The target was a CP4-like integrase from Halomonas sp. BC04, possibly just one domain of that protein. Its binding site combined helical surfaces, a short stretch of strand and several loops, and the binder was a 119-residue nanobody.

Target sequence: MPPPKKGGMNGGTTTCFPFGALMSHRQTNKLTATAVRNAKSRVRTFRLADGGGLYLEVTPSGGKYWRLKYRFHGKEKRLAIGVYGSKDGDVSLAQARDERDKANKLLAQGSDPSTVK

Starting nanobody: QVQLVESGGGLVQPGGSLRLSCAASGFVLSVFDTYWVRQAPGKGPEWLSHMSYDSGSTKYTDSVKGRFTISRDNAKNTLYLQMNSLKPDDTAVYYCVAEFYNVPGLIYWGQGTQVTVSS

Predicted structure:
Amino acid sequence: MPPPKKGGMNGGTTTCFPFGALMSHRQTNKLTATAVRNAKSRVRTFRLADGGGLYLEVTPSGGKYWRLKYRFHGKEKRLAIGVYGSKDGDVSLAQARDERDKANKLLAQGSDPSTVK
Amino acid sequence: QVQLVESGGGLVQPGGSLRLSCAASGFVLSVFDTYWVRQAPGKGPEWLSHMSYDSGSTKYTDSVKGRFTISRDNAKNTLYLQMNSLKPDDTAVYYCVAEFYNVPGLIYWGQGTQVTVSS
């Protein structure tokens, strides 16, 4: 329920703001498990974005690493989340998204996720 | 505790000016997109103005463009709305809204402040 003094603008979402062009930059969950699993190394490091600052970095050696790009005190920073995989200690797409969401909550509260992790 | 608190409302004559303040606590405005919204009696909400989280973009609805100015002081964690050339039709409860820039769904609303423009 939005704040108690108003109804929704349509079928129950407040994400339909009149200035809608700004909504697209918040899109998340862009990657599929298949796209992450099937990503192949290239001559240079490249990145696949999931949104909310989360991306998969793929190195020429074939390593796949979850990272979070964020801003803190006007500076762009990057948090290492972990190595992609399905084995013990590896980080799945779902787990990387959980870590992104935790980090973004800390950012909203004014804390640097890199110093808390 | 997350909180947005509007202040600066009141009674003003047509042609007058008011400056609304919206103080945020429990979160940091510099990573939120911010908005001013008003609701007149018996009407739905009207979204008046937007400022992007990095202060790089501001937008206004036509009914207030040229009369209202959104601004933000990140050091004070406070959003402002300067309202000039006020008209009786501007009478409403004014709310500030903050939306986290990076992911959807993290949205905070203030409790509102009354502005009344009357002779």

Every structure and binding effect described here was computed by a model rather than measured. Residues are numbered sequentially along each chain, not by an antibody scheme. Each step made one swap in the baseline, meaning the best nanobody design so far.

## Step 1: Phe27Met

Phe27Met left the binder's predicted hold on the target about as it was. In CDR1, the phenylalanine had only grazed target Ala108 and Gln109, and methionine grazed Ala108 alone. The binder shifted and its Val103 met target Asn104, but with no net benefit, the baseline stood.

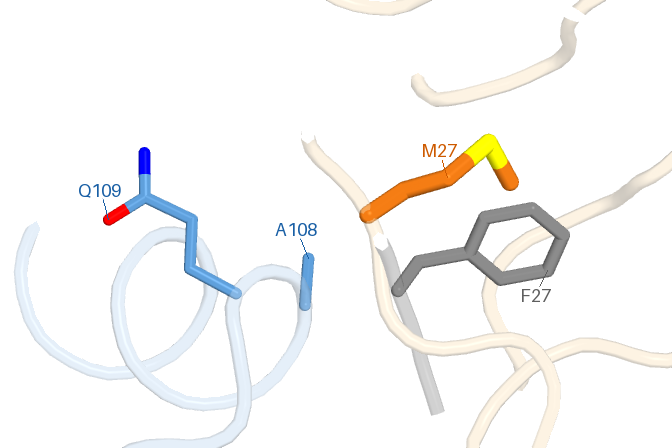
Phe27Met near target Ala108 and Gln109, with the old side chain gray, the new one orange and target residues blue. The close-ups each come from a single predicted structure, whose polar contacts are dashed; the text counts only contacts that most of the models share.

## Step 2: Val28Thr

Our calculations indicated that Val28Thr was neutral toward complex formation, and it was not kept. Both CDR1 residues rested against target Gly110 and made a backbone-to-backbone hydrogen bond with target Ala108. Such a bond needs no particular side chain, and threonine closely matches valine in shape, which may explain the tolerance.

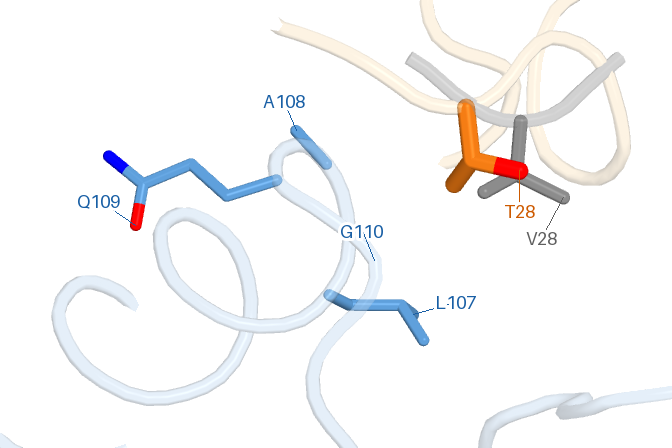
Val28Thr beside target Leu107, Ala108, Gln109 and Gly110.

## Step 3: Glu99Tyr

Under Glu99Tyr, predicted affinity moved downward. The CDR3 glutamate had lain against target Arg26 and formed a salt bridge with it. The variant could not be placed reliably, so its contacts were unknown, but losing the negative charge opposite that arginine was a plausible cause.

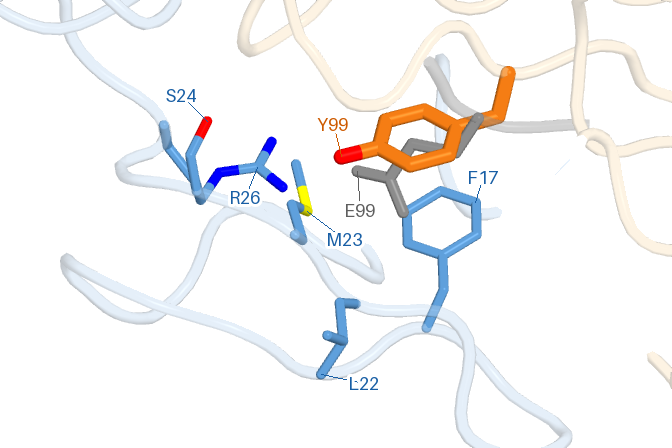
Glu99Tyr with target Phe17, Met23 and Arg26.

## Step 4: Pro104Thr

Pro104Thr was best thought of as a neutral swap for modelled binding. Like the CDR3 proline, threonine leaned on target Arg26, and it added hydrogen bonds to that residue's backbone. New hydrogen bonds often merely replace those made with water, one possible reason they brought no gain. Proline stayed.

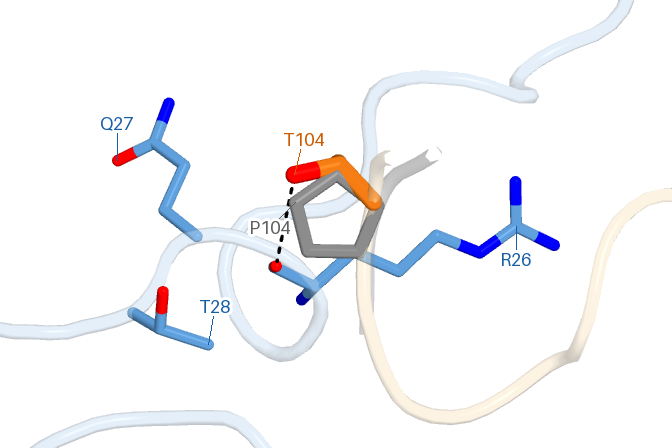
Pro104Thr alongside target Arg26, Gln27 and Thr28.

## Step 5: Tyr101Leu

The Tyr101Leu variant was expected to bind less avidly than the baseline. From CDR3, tyrosine had hydrogen-bonded to the backbone of Arg71 in the target's strand. Leucine gave no dependable binding geometry, perhaps because its shorter, nonpolar side chain could not supply that link.

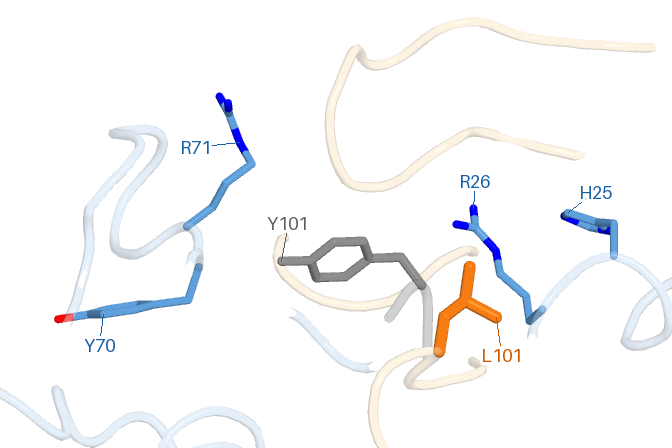
Tyr101Leu among target His25, Arg26, Tyr70 and Arg71.

## Step 6: Phe32Arg

By the model's reckoning, Phe32Arg made a far weaker binder than the baseline. The CDR1 ring had covered Ala108 on a target helix, whereas the variant's placement was uncertain. A flexible, charged side chain was probably a poor partner for this small nonpolar patch.

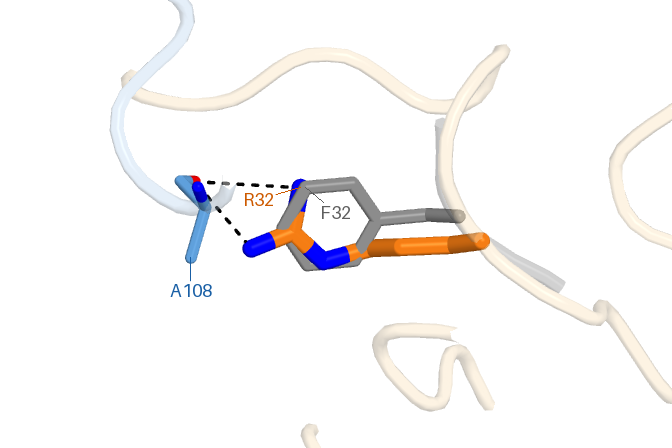
Phe32Arg next to target Ala108.

## Step 7: Glu99Arg

Glu99Arg loosened the binder's computed hold on the target. It replaced the salt-bridge partner of target Arg26 with another positive charge, and no trustworthy arrangement emerged. Repulsion may have contributed, although the earlier result with uncharged tyrosine suggested that removing the acid was costly in itself.

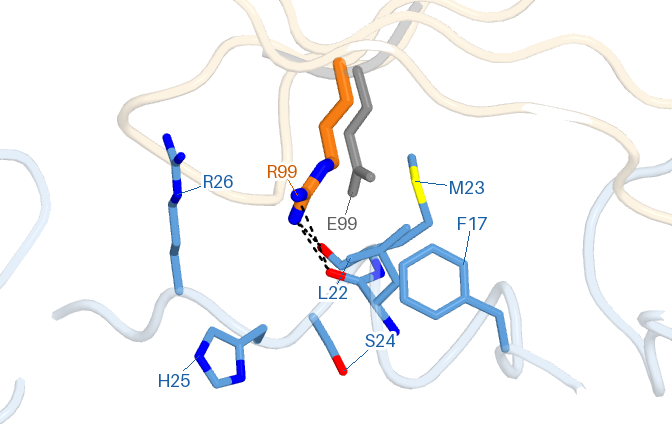
Glu99Arg with target Phe17, His25 and Arg26.

## Step 8: Asn102Gln

Our calculations indicated that Asn102Gln favored complex formation, and it entered the baseline. The CDR3 asparagine had touched and hydrogen-bonded to target Asn104 and the backbone of target Gly52. Glutamine preserved those interactions, added a hydrogen bond to the backbone of target Lys69 and settled against target Gly53. Its extra methylene apparently let the same amide group reach further.

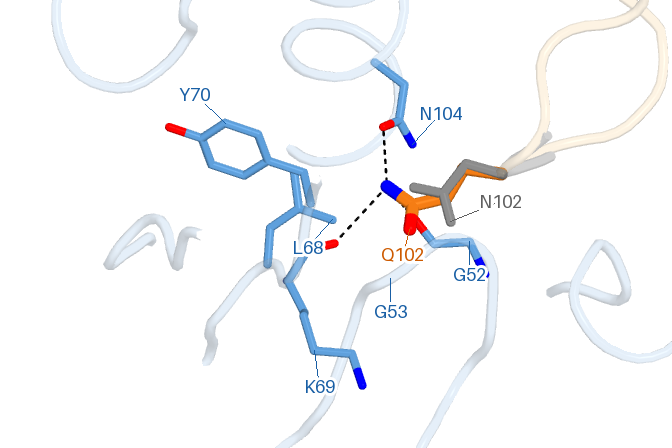
Asn102Gln among target Gly52, Gly53, Lys69 and Asn104.

## Step 9: Pro104Tyr

Under Pro104Tyr, modelled affinity hardly moved, so proline again stayed. Tyrosine kept the contact with target Arg26, extended to target Gln27 and hydrogen-bonded to the backbones of target Leu22 and Met23. Elsewhere, contacts were both gained and lost. As with threonine, a richer set of interactions here brought no predicted advantage.

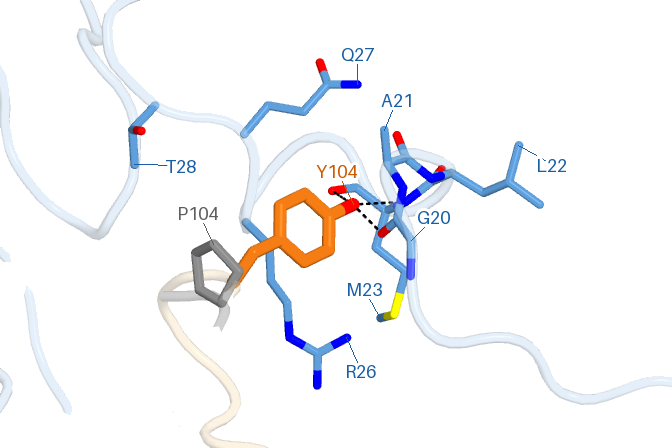
Pro104Tyr near target Leu22, Met23, Arg26 and Gln27.

## Step 10: Phe32Ile

Phe32Ile amounted to a large downgrade in predicted binding. With the ring over target Ala108 gone, the model again found no convincing placement. Isoleucine is hydrophobic yet suffered as arginine had, suggesting that this position depended on the size or flat face of phenylalanine.

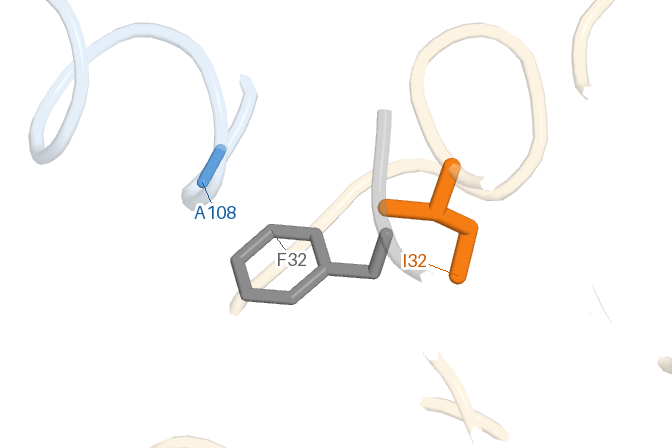
Phe32Ile next to target Ala108.

## Step 11: Glu99Phe

The Glu99Phe variant was predicted to bind less avidly than the baseline, in which glutamate formed salt bridges with target Lys6 and Arg26. Phenylalanine instead lay against target Phe17 and His25, and the binder shifted. Target Arg26 also lost its salt bridge to binder Asp33 and its hydrogen bond to the backbone of binder Phe100. The glutamate therefore seemed to support a wider polar network.

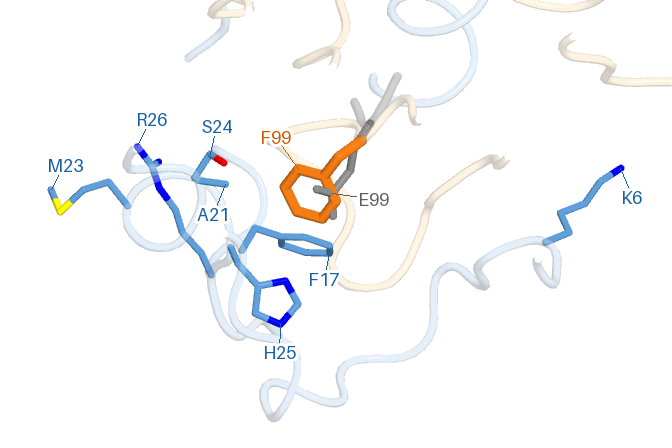
Glu99Phe among target Lys6, Phe17, His25 and Arg26.

## Step 12: Tyr35Phe

By the model's reckoning, Tyr35Phe gave about as good a binder as the baseline, which was retained. The CDR1 tyrosine had touched target Phe17 and Phe19, while phenylalanine made no lasting contact. Either that aromatic contact mattered little, or a new hydrogen bond from the backbone of binder Tyr101 to target Arg26 compensated.

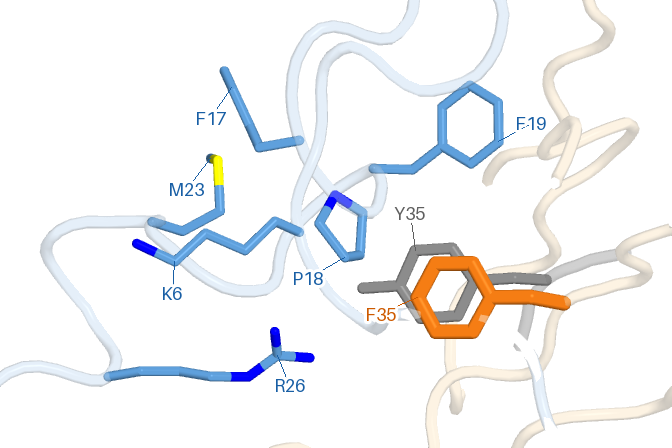
Tyr35Phe near target Phe17, Pro18 and Phe19.

## Step 13: Gln102Tyr

Gln102Tyr left the predicted hold on the target much looser. Glutamine had linked target Gly52, Lys69 and Asn104 through hydrogen bonds, whereas the variant could not be positioned with confidence. A bulky, rigid ring probably could not reproduce the amide's fit against the target backbone.

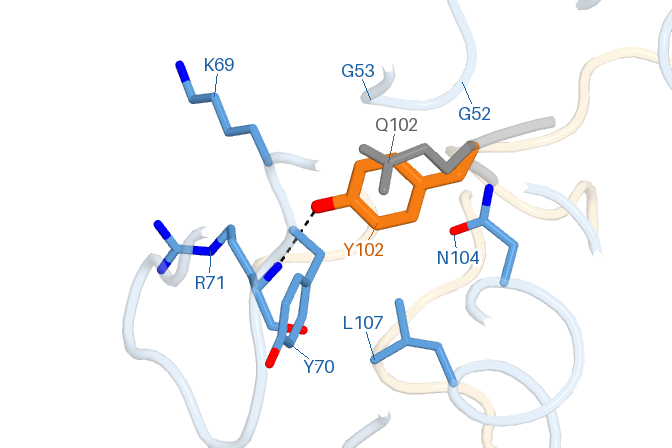
Gln102Tyr among target Gly52, Gly53, Lys69 and Asn104.

## Step 14: Leu106Ile

Our calculations indicated that Leu106Ile favored complex formation, and it joined Asn102Gln in the baseline. This CDR3 swap moved the side chain's branch closer to the backbone without changing its nonpolar character. Both residues merely brushed target Ala108, so the contacts did not explain the gain.

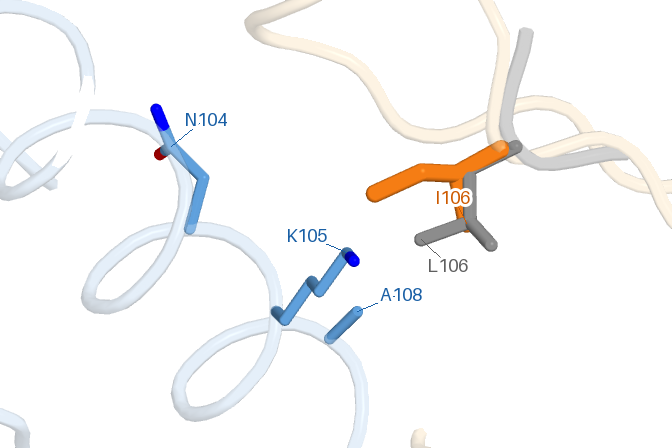
Leu106Ile beside target Asn104, Lys105 and Ala108.

## Step 15: Val103His

Under Val103His, computed affinity fell. The CDR3 valine had nestled against target Gly52 and Asn104. Histidine instead touched and hydrogen-bonded to target Asp101, while neighboring binder Gln102 lost contact with target Gly53. The new bond seemingly did not repay the loss of compact packing.

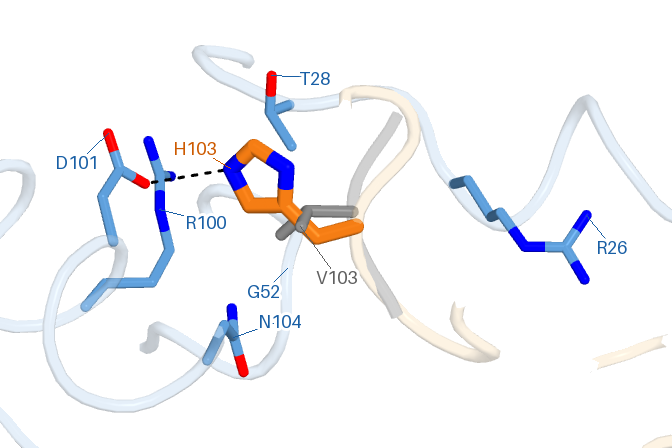
Val103His with target Gly52, Asp101 and Asn104.

## Step 16: Tyr101Phe

Tyr101Phe was a large downgrade to modelled binding. The residue's backbone still bonded to target His25, but removing the hydroxyl erased the hydrogen bond to the backbone of target Arg71. Binder Gln102 also lost its links to target Gly53 and Lys69. Together with the leucine result, this pointed to the hydroxyl as an anchor for this part of CDR3.

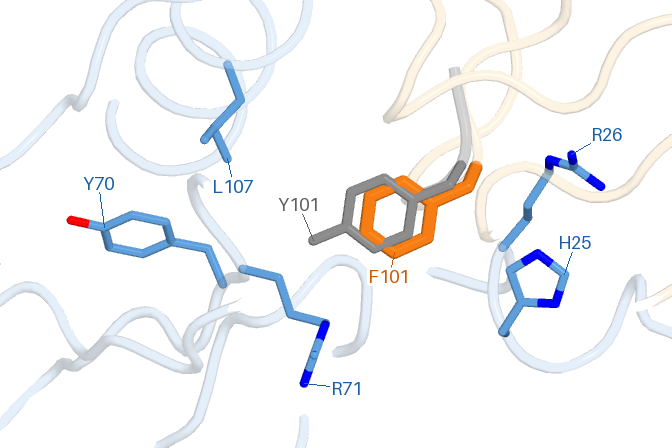
Tyr101Phe among target His25, Tyr70 and Arg71.

## Step 17: Gln102Ser

The Gln102Ser variant was expected to bind far less avidly than the baseline. Serine kept none of glutamine's hydrogen bonds to target Gly52, Lys69 and Asn104, and found no stable partner as the binder shifted. Although polar, it was probably too short to span this site.

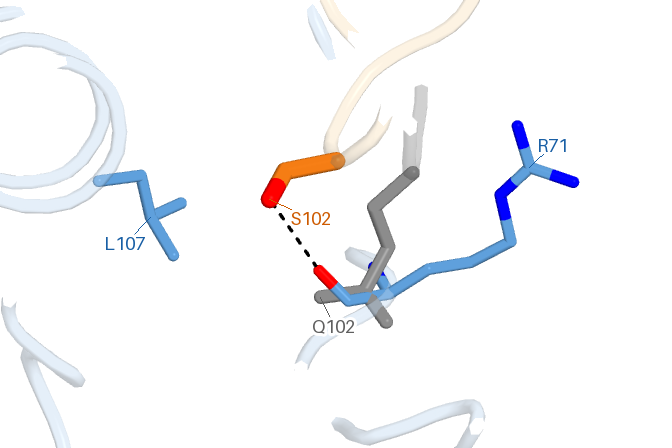
Gln102Ser near target Arg71 and Leu107, with the old binder superimposed on the new pose.

## Step 18: Tyr53Lys

By the model's reckoning, Tyr53Lys made a much weaker binder. The CDR2 tyrosine had rested against target Arg71, but lysine made no persistent contact, possibly because like charges repel. The binder moved, and its Glu99 salt bridge and Phe100 backbone hydrogen bond to target Arg26 both disappeared.

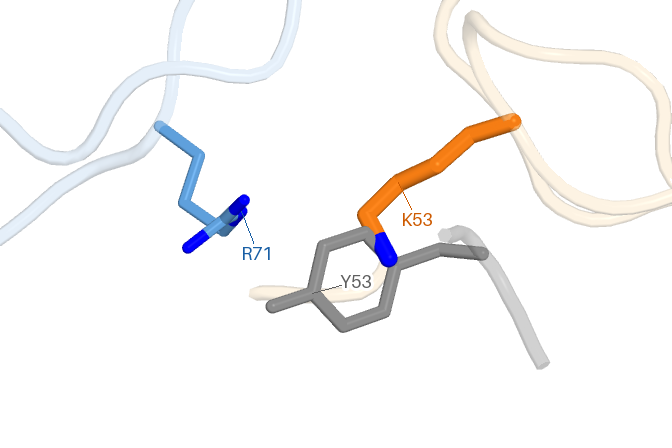
Tyr53Lys next to target Arg71.

## Step 19: Phe27Ser

Phe27Ser tightened the binder's predicted hold and was carried forward. Where phenylalanine had skimmed the surface, serine hydrogen-bonded to the backbone of target Ala108. The binder repositioned: its Asp33 and Glu99 gained hydrogen bonds to target His25 and Arg26, respectively, while its Val28 let go of target Ala108 and Gly110, and its His50 left target Phe19. Since methionine had been neutral, a small polar side chain may have been what permitted the better fit.

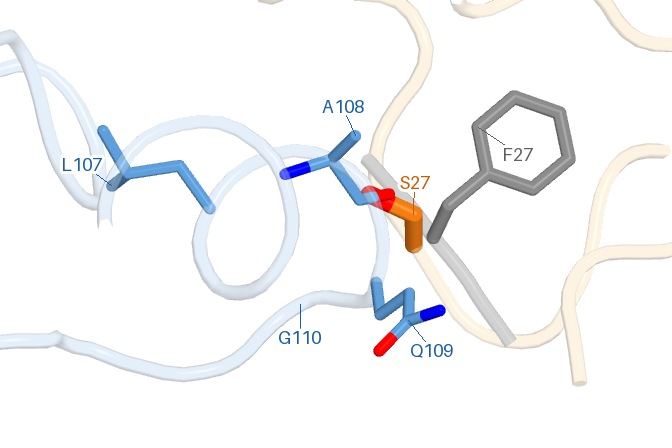
Phe27Ser near target Ala108, Gln109 and Gly110, with the old binder superimposed on the new pose.

## The resulting design

The best design combined Phe27Ser + Asn102Gln + Leu106Ile. It was predicted to bind far better than the starting nanobody, with a confidently modelled interface.

Final nanobody: QVQLVESGGGLVQPGGSLRLSCAASGSVLSVFDTYWVRQAPGKGPEWLSHMSYDSGSTKYTDSVKGRFTISRDNAKNTLYLQMNSLKPDDTAVYYCVAEFYQVPGIIYWGQGTQVTVSS

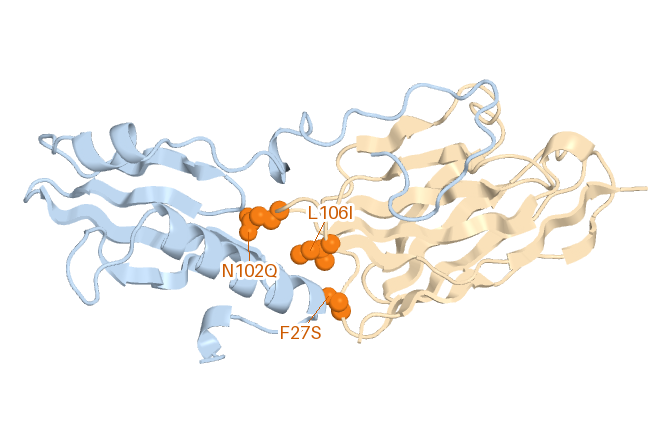
The final complex, with the target pale blue, the binder pale orange and the swapped side chains Ser27, Gln102 and Ile106 as orange spheres.

The predictions favored a CDR3 whose polar groups reached the target's backbone: a tyrosine hydroxyl at binder position 101 for target Arg71, and a glutamine amide at 102 for target Gly52 and Lys69. They also favored negative charge beside target Arg26, supplied by binder Glu99 along with the untested Asp33.

Around that core, the preferred binder residues were aromatic Phe32 and Tyr53, compact Val103, small polar Ser27, and Ile106, which in the final complex lay against target Lys105 and Ala108. Binder positions 28, 35 and 104 tolerated the swaps tried without benefiting. By these predictions, the changes to avoid in the binder were removing the acid at 99 or the hydroxyl at 101, replacing the ring at 32, putting positive charge at 53, enlarging 103, and trading the amide at 102 for a short side chain or a bulky ring.